A phenylalanine on a strand of bacterial small ribosomal subunit protein uS2 marks the site for this 63-residue minibinder, in a hydrophobic patch edged with charged and polar side chains. All structures and binding outcomes here come from a prediction model, and none is measured.

Target sequence: MGVVSIKELLEAGVHFGHQTNRWNPKMKKFLFGERNGIYIIDLQQTLARMEQAYAFVRDTVAAGQSVLFVGTKRQAAEILQEEALRANMFFVNQRWLGGMLTNFQTIRKSIDKMKKLETKLADPSQYGLKKKEIMKMQKEIVKLQKYLSGIKDMRGVPGAVFVLDTRIEHLAVQEAKRLEIPMIAILDSNCDPDHITYPIPGNDDAIRSIKLITSLIANACIEGANIRAQREEADFKPAPAAGGKPAAMSLASTPAS

Starting binder: PGFYDPNKKYTYSELVDIADKILEDFYENEDKMSEEEKEEYREEQFEVYKAMRKALREEARRQ

The predicted pose of the binder on its target:
Amino acid sequence: MGVVSIKELLEAGVHFGHQTNRWNPKMKKFLFGERNGIYIIDLQQTLARMEQAYAFVRDTVAAGQSVLFVGTKRQAAEILQEEALRANMFFVNQRWLGGMLTNFQTIRKSIDKMKKLETKLADPSQYGLKKKEIMKMQKEIVKLQKYLSGIKDMRGVPGAVFVLDTRIEHLAVQEAKRLEIPMIAILDSNCDPDHITYPIPGNDDAIRSIKLITSLIANACIEGANIRAQREEADFKPAPAAGGKPAAMSLASTPAS
Amino acid sequence: PGFYDPNKKYTYSELVDIADKILEDFYENEDKMSEEEKEEYREEQFEVYKAMRKALREEARRQ
């Protein structure tokens, strides 16, 4: 059974590429053809590449690593957040701050500052804060939360980065490349496939296409987490019931449904 | 060849079904086809894709 069907890809419009005057020739191997100024993406390639990306993401999460979902395109920002949260993963959907990966130690300081502001604003009188100071801190915490909420709990470099629209997200791509982090990306006909570890040829503008592909990557994360949970349960060896009083089975890892 | 009737009006969902059938038949028989037969499949598929794009534009206007 495949991860996705050609029919699903067709229904989502994954095959509709960009106008011919905006294509990248390196995408030629992923294209079905061109007519009337529109490039059409080869869905057989999309299907095969999606299966490869899915397996990699699943195995990455099963190994205990995390995935960072990156996409700041306005029509995609909500989808990326929703799917990353559904997958219990991380996201950047507002703006990529330079150094979010390559200078994560500096970004961690900003995350720590955000947490300190949260503590102080929870009980301003205990800290002797005046009204003007509280208003300034409230303005700063809103800005920090906007850009950093998706990575607040990220402890270090993720095991993989999912990128929506590598042209917009060129800084994230360069940082992941420098750190040799595997990248999964939706690549429309106008994108550069170089340095993308798991290219998924597909439309990167239509909401249906973005949702379908992003949700499949999120599903791979969820499957990987389930595999990891099952492995941890299989390593557990409960006390023999015949040899004594039952151990409290509430301590055993129960498989997530 | 022969899955799409250009004189008939289809919904977007029907065009998806037609496009799916064309691709399935093409990939199942690709190794047995001449280049001329492959091009016939490609031309029919492009006509279906053109109809799909038109149907999406018409749906957007009604909304």

That phenylalanine is target Phe32. The binder's second helix crosses it, reaching target Ile40, Arg35, His15 and Phe16. The first helix lies along target Lys7, Leu10 and Glu11 and extends to Asp42 and Gln44. Each mutant is compared with the parent sequence, the best design up to that point.

E24Q removes a charge from first-helix Glu24, which has no steady target contact. Built from the starting sequence, the mutant is predicted to be neither stronger nor weaker as a binder. Gln24 also stays off the target, which probably explains the indifference. The parent sequence stands.

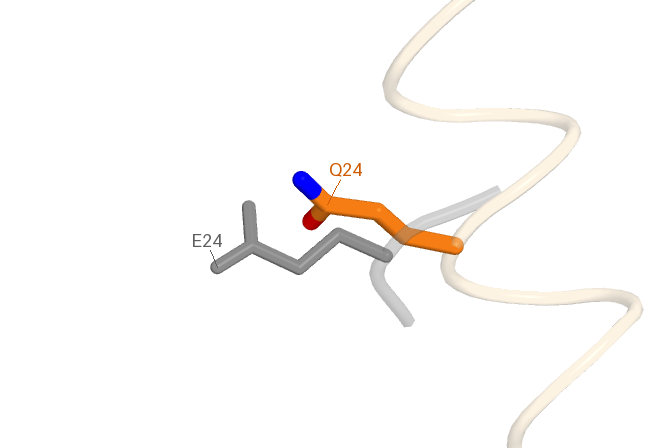
E24Q, with the old side chain gray and the new one orange; target residues, blue in close-ups, are too distant to appear. In every panel, a dashed line is a polar contact in that particular model; a bond that most other predictions lack is treated as absent in the text.

D5N/D20L/E30K replaces three acidic residues. Asp5, in a loop, and Glu30, in the first helix, have no steady contacts, while Asp20 rests against target Lys7. For this mutant, predicted binding is higher, and it becomes the parent sequence. Leu20 covers target Ile6, Lys7 and Leu10, and Lys30 hydrogen-bonds to Gln44. Binder Phe26 now meets Phe32, and binder Tyr27 and Arg42 gain hydrogen bonds to the target backbone. Leucine plausibly suits this nonpolar helix face better than a carboxylate, but no single substitution can take the credit.

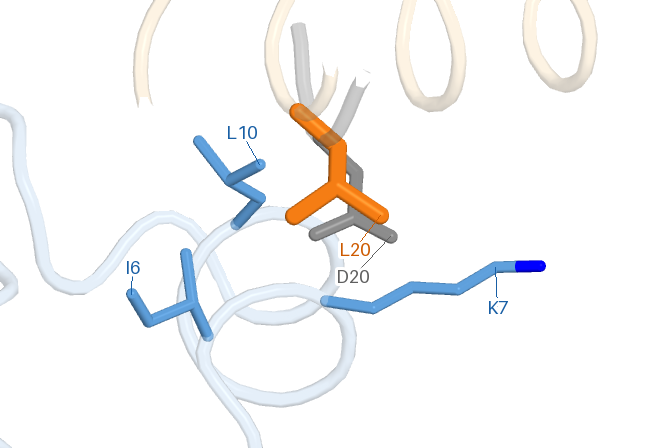
D20L beside target Ile6, Lys7 and Leu10.

Y49L shrinks a second-helix residue that touches target Leu10, His15, Phe16 and Ile40. Entry — Y49L, binder against the target: a predicted improvement on the parent sequence, carried forward. Leu49 keeps all those partners except Leu10. The smaller side chain may fit more easily among its present neighbours, though the contacts alone do not explain the gain.

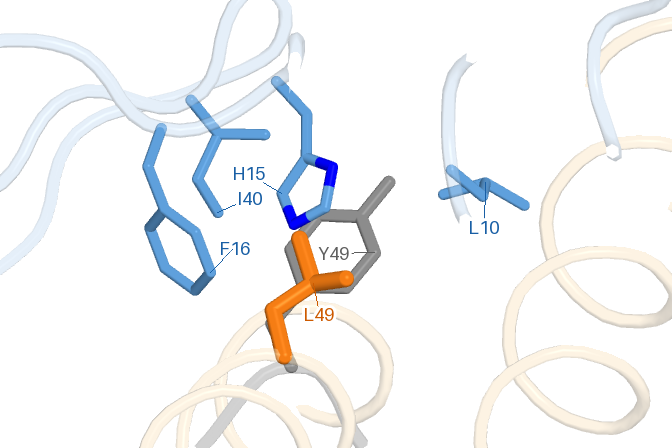
Y49L among target Leu10, His15, Phe16 and Ile40.

M52L alters second-helix Met52, which only grazes target Leu10 and His15. With this substitution, modelled binding suffers, so methionine stays. Leu52 grazes the same pair, leaving no clear cause. A flexible, unbranched chain may simply settle better here.

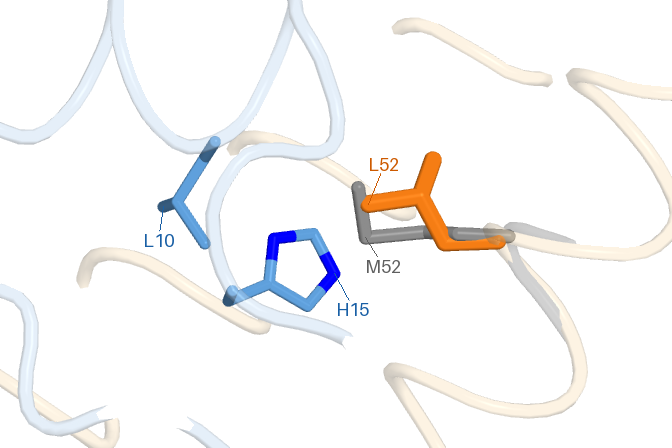
M52L near target Leu10 and His15.

E43V replaces second-helix Glu43, which lies against target Arg35 and forms a salt bridge with it. The substitution is expected to raise affinity, and it joins the parent sequence. Val43 still touches Arg35, without the charge pairing. An exposed salt bridge can be worth little because water competes for both partners, so nonpolar contact with the arginine's stem may serve better.

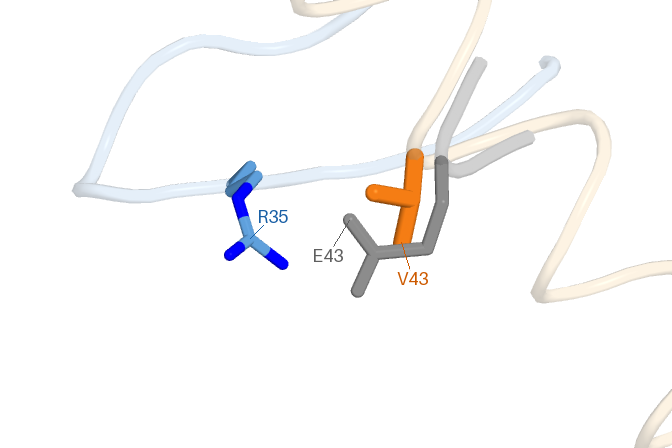
E43V next to target Arg35.

Y27Q/R42E changes both helices. Tyr27 hydrogen-bonds to target Asp42 and the backbone of Gln44, while Arg42 lies on target Phe32 and bonds to its backbone. In the model, the mutant engages the target far less strongly than the parent sequence and is dropped. It has no reliable placement, so new contacts cannot be read. Losing those hydrogen bonds is a plausible cause, with each substitution's share unknown.

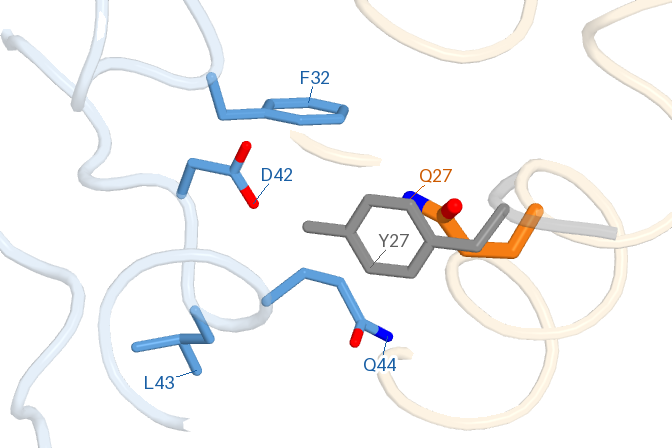
Y27Q with target Phe32, Asp42, Leu43 and Gln44.

L49Y restores tyrosine where Leu49 touches target His15, Phe16 and Ile40. Built from the parent sequence, this mutant is predicted to be much the weaker binder and is set aside. Tyr49 regains Leu10, but binder Leu23 and Gln45 both lose target His15, including a hydrogen bond from Gln45. The larger ring seems to disturb its neighbours in this background.

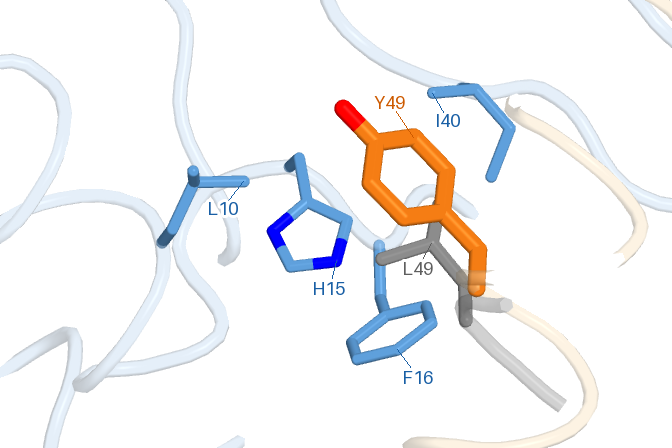
L49Y among target Leu10, His15, Phe16 and Ile40.

V16A/Y27E/F46Y spans the interface. First-helix Val16 touches target Lys7 and Glu11, Tyr27 bonds to Asp42 and Gln44, and second-helix Phe46 sits against Phe16, Arg35, Ile38 and Ile40. For this mutant, computed binding is far lower, and it is discarded. The model finds no convincing bound arrangement. Lost packing at 16, a carboxylate facing target Asp42 and a partly buried hydroxyl at 46 could each contribute.

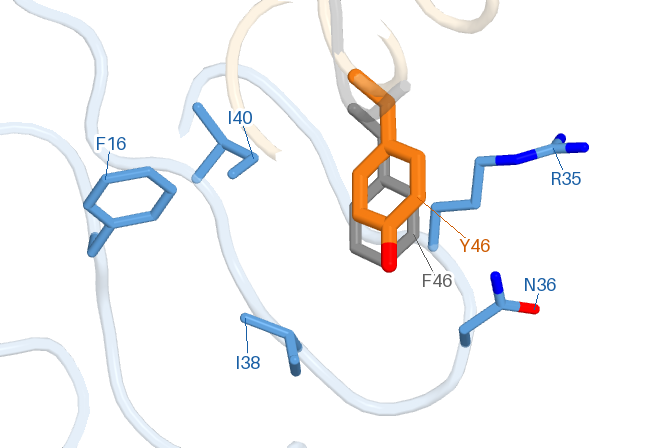
F46Y with target Phe16, Arg35, Asn36, Ile38 and Ile40.

Q45M/L49Y changes two residues a helical turn apart. Gln45 hydrogen-bonds to target His15 and touches Phe32, while Leu49 meets His15, Phe16 and Ile40. Entry — Q45M/L49Y, binder against the target: a predicted improvement, and the new parent sequence. Met45 lies across Phe32 and Ile40, and Tyr49 now contacts Phe16, Ile38 and Ile40. Binder Val16 gains Leu10 and Met52 gains His15, although Val43 leaves Arg35. Only Q45M separates this mutant from L49Y alone, so methionine is what makes the tyrosine version favourable, perhaps by letting the ring settle toward Ile38.

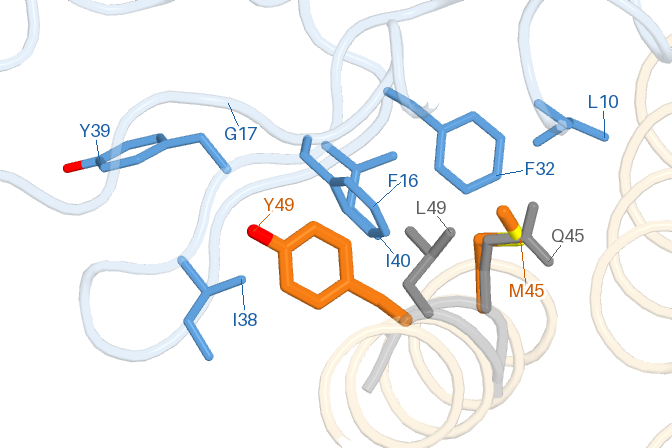
Q45M/L49Y with target residues including Phe16, Phe32, Ile38 and Ile40.

R42K keeps the positive charge of Arg42, which rests on target Phe32 and bonds to its backbone. With this substitution, predicted binding is essentially unaffected, and arginine is retained. Lys42 keeps the packing without the hydrogen bond, suggesting that this bond contributes little.

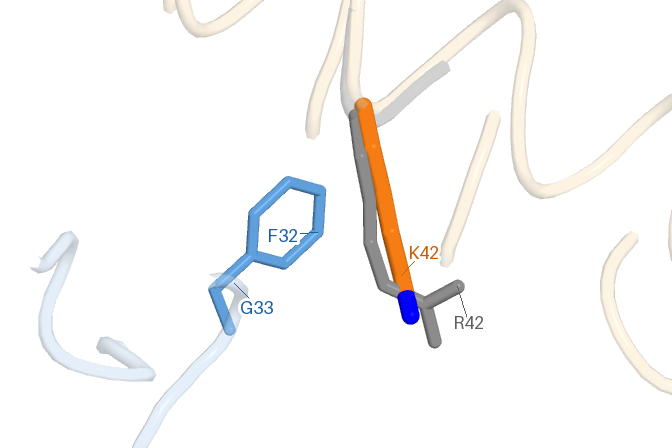
R42K beside target Phe32 and Gly33.

R53W puts a large aromatic ring late in the second helix, where Arg53 leans on target Phe16. It is expected to lower affinity and is not kept. Trp53 holds Phe16 and adds Gln19, so lost contact is not the explanation. Arginine's charge or flexibility may suit this edge better.

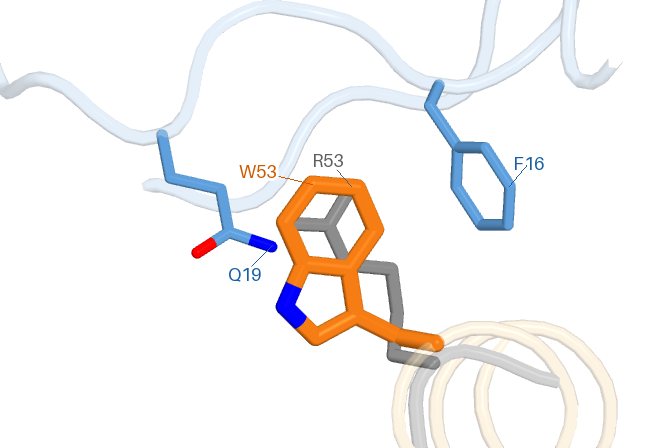
R53W near target Phe16 and Gln19.

L20I/E39Y changes Leu20, which covers target Ile6, Lys7 and Leu10, and second-helix Glu39, now without a steady partner. The mutant is predicted to engage the target far less strongly than the parent sequence, which stands. No dependable complex emerges. Isoleucine branches nearer the backbone and may fit the target helix poorly, but an effect of Tyr39 cannot be excluded.

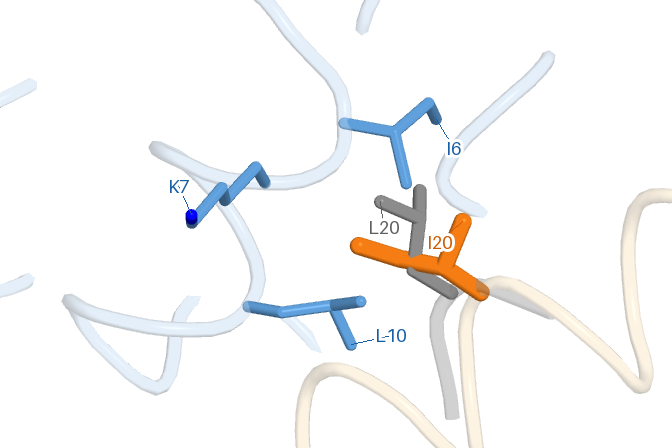
L20I beside target Ile6, Lys7 and Leu10.

K50Y/R53A removes two positive charges from the second helix, where Lys50 brushes target Ile38 and Arg53 rests on Phe16. Built from the parent sequence, it is the weaker binder in the model and is dropped. Tyr50 makes fuller contact with Ile38, while Ala53 scarcely reaches Phe16. The loss at Phe16 may outweigh the added packing, though the two effects are not separated.

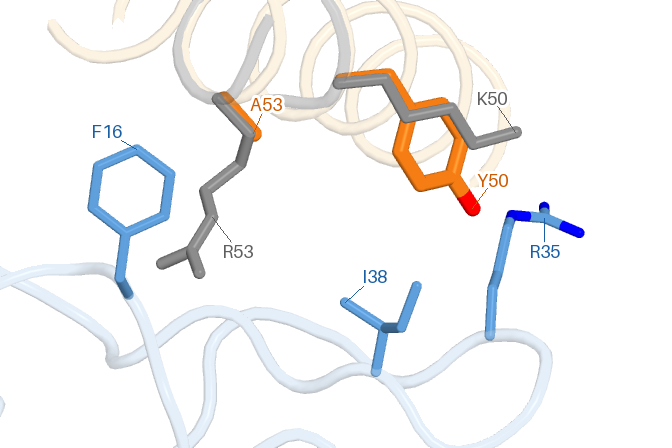
K50Y/R53A with target Phe16, Arg35 and Ile38.

V16Y/R53F introduces two aromatic rings, replacing Val16, against target Leu10 and Glu11, and Arg53, against target Phe16. For this pair, predicted binding is far lower, and neither substitution is kept. The binder cannot be placed with confidence. Tyrosine may crowd the close approach between binder and target helices, and losing Arg53 may add to the cost.

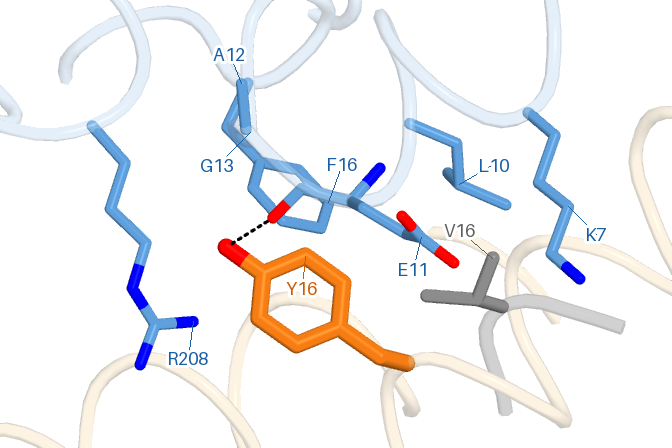
V16Y with target residues including Lys7, Leu10, Glu11, Phe16 and Arg208.

F46L trims Phe46, which runs along target Gly33, Glu34 and Arg35 and touches Ile38 and Ile40. It is expected to leave affinity about intact, and the parent sequence is unchanged. Leu46 gives up Gly33 and Glu34 but holds the rest, so hydrophobic contact with Arg35 and the isoleucines appears sufficient without a ring.

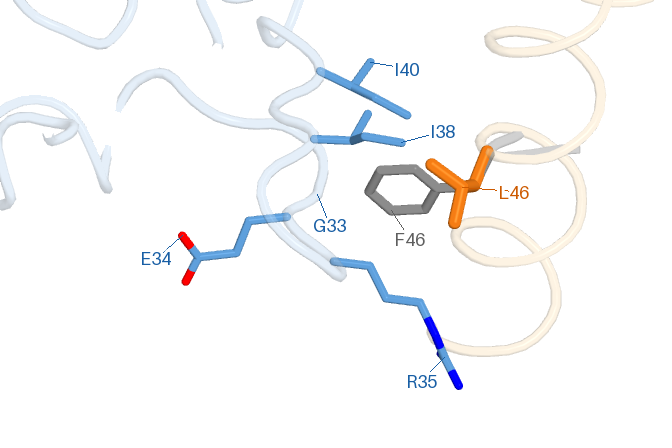
F46L along target Gly33, Glu34, Arg35, Ile38 and Ile40.

F26Y/Y49L adds a hydroxyl to first-helix Phe26, which touches target Phe32, and shortens Tyr49, which meets Phe16, Ile38 and Ile40. With these substitutions, modelled binding suffers badly, and both are rejected. Tyr26 stays on Phe32, while Leu49 trades Ile38 for His15. Binder Tyr12 loses its hold on Leu10 and Glu11, and Val16 shifts from Leu10 to Lys7. Leucine, favoured beside Gln45, may fit less well beside Met45, but the new hydroxyl could also be responsible.

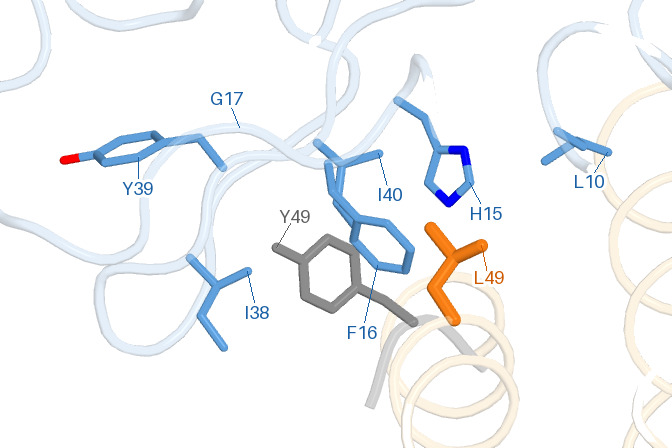
Y49L with target residues including His15, Phe16, Ile38 and Ile40.

M45H/M52Q makes two positions more polar. Met45 covers target Phe32 and Ile40, and Met52 touches His15 and Phe16. The pair is expected to lower affinity and is not adopted. His45 keeps the same partners, and Gln52 stays on Phe16 while hydrogen-bonding to His15 and the Leu10 backbone. Binder Tyr12 moves its backbone bond from Leu10 to Glu11, and Phe46 loses Gly33 and Glu34. The new bonds may not repay the cost of stripping water from polar groups.

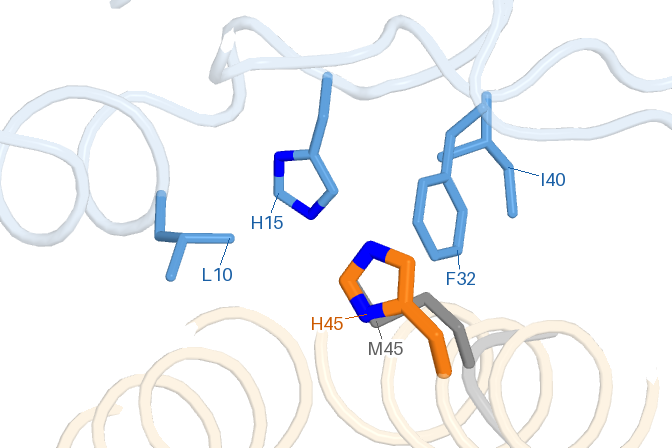
M45H among target Leu10, His15, Phe32 and Ile40.

The best design overall is the Q45M/L49Y mutant, predicted to bind far better than the start and modelled with a confident interface. With Tyr49 restored, its net substitutions are D5N/D20L/E30K/E43V/Q45M.

Final binder: PGFYNPNKKYTYSELVDIALKILEDFYENKDKMSEEEKEEYRVEMFEVYKAMRKALREEARRQ

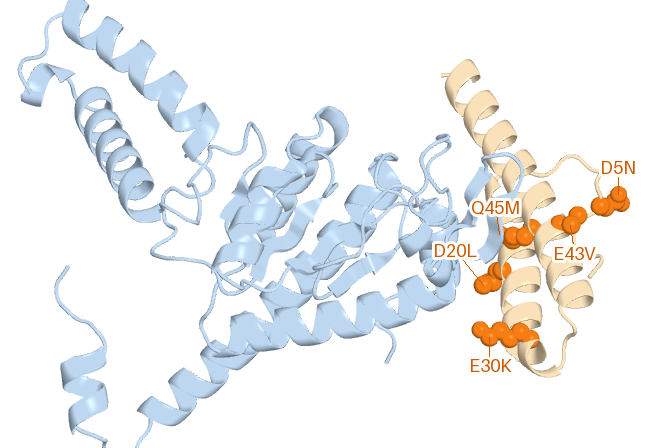
The final complex, with the target pale blue, the binder pale orange and side chains that differ from the start as orange spheres.

The predictions favour a hydrophobic centre with polar contacts at its rim. On the binder's first helix, that means compact Val16 and Ala19, with Leu20 and Leu23, around target Leu10. Binder Asp17 pairs with Lys7, Tyr12 bonds to the target backbone, and Tyr27 and Lys30 supply hydrogen bonds at the Asp42 and Gln44 edge. Target Phe32 is covered by binder Leu23, Phe26, Met45 and either arginine or lysine at 42.

On the second helix, the predictions favour valine over glutamate at 43, phenylalanine or leucine at 46 against target Ile38 and Ile40, and Met52 and Arg53 beside Phe16. Positions 45 and 49 are best chosen together, since leucine is preferred beside glutamine while methionine with tyrosine does better still.

They disfavour leucine at 52, tryptophan at 53, and polar replacement of both interface methionines. Mutants that alter Val16, Leu20 or Tyr27 fare very poorly, though always with other substitutions present. Across this site, predicted binding seems to depend more on how neighbouring side chains fit together than on added bulk or extra hydrogen bonds.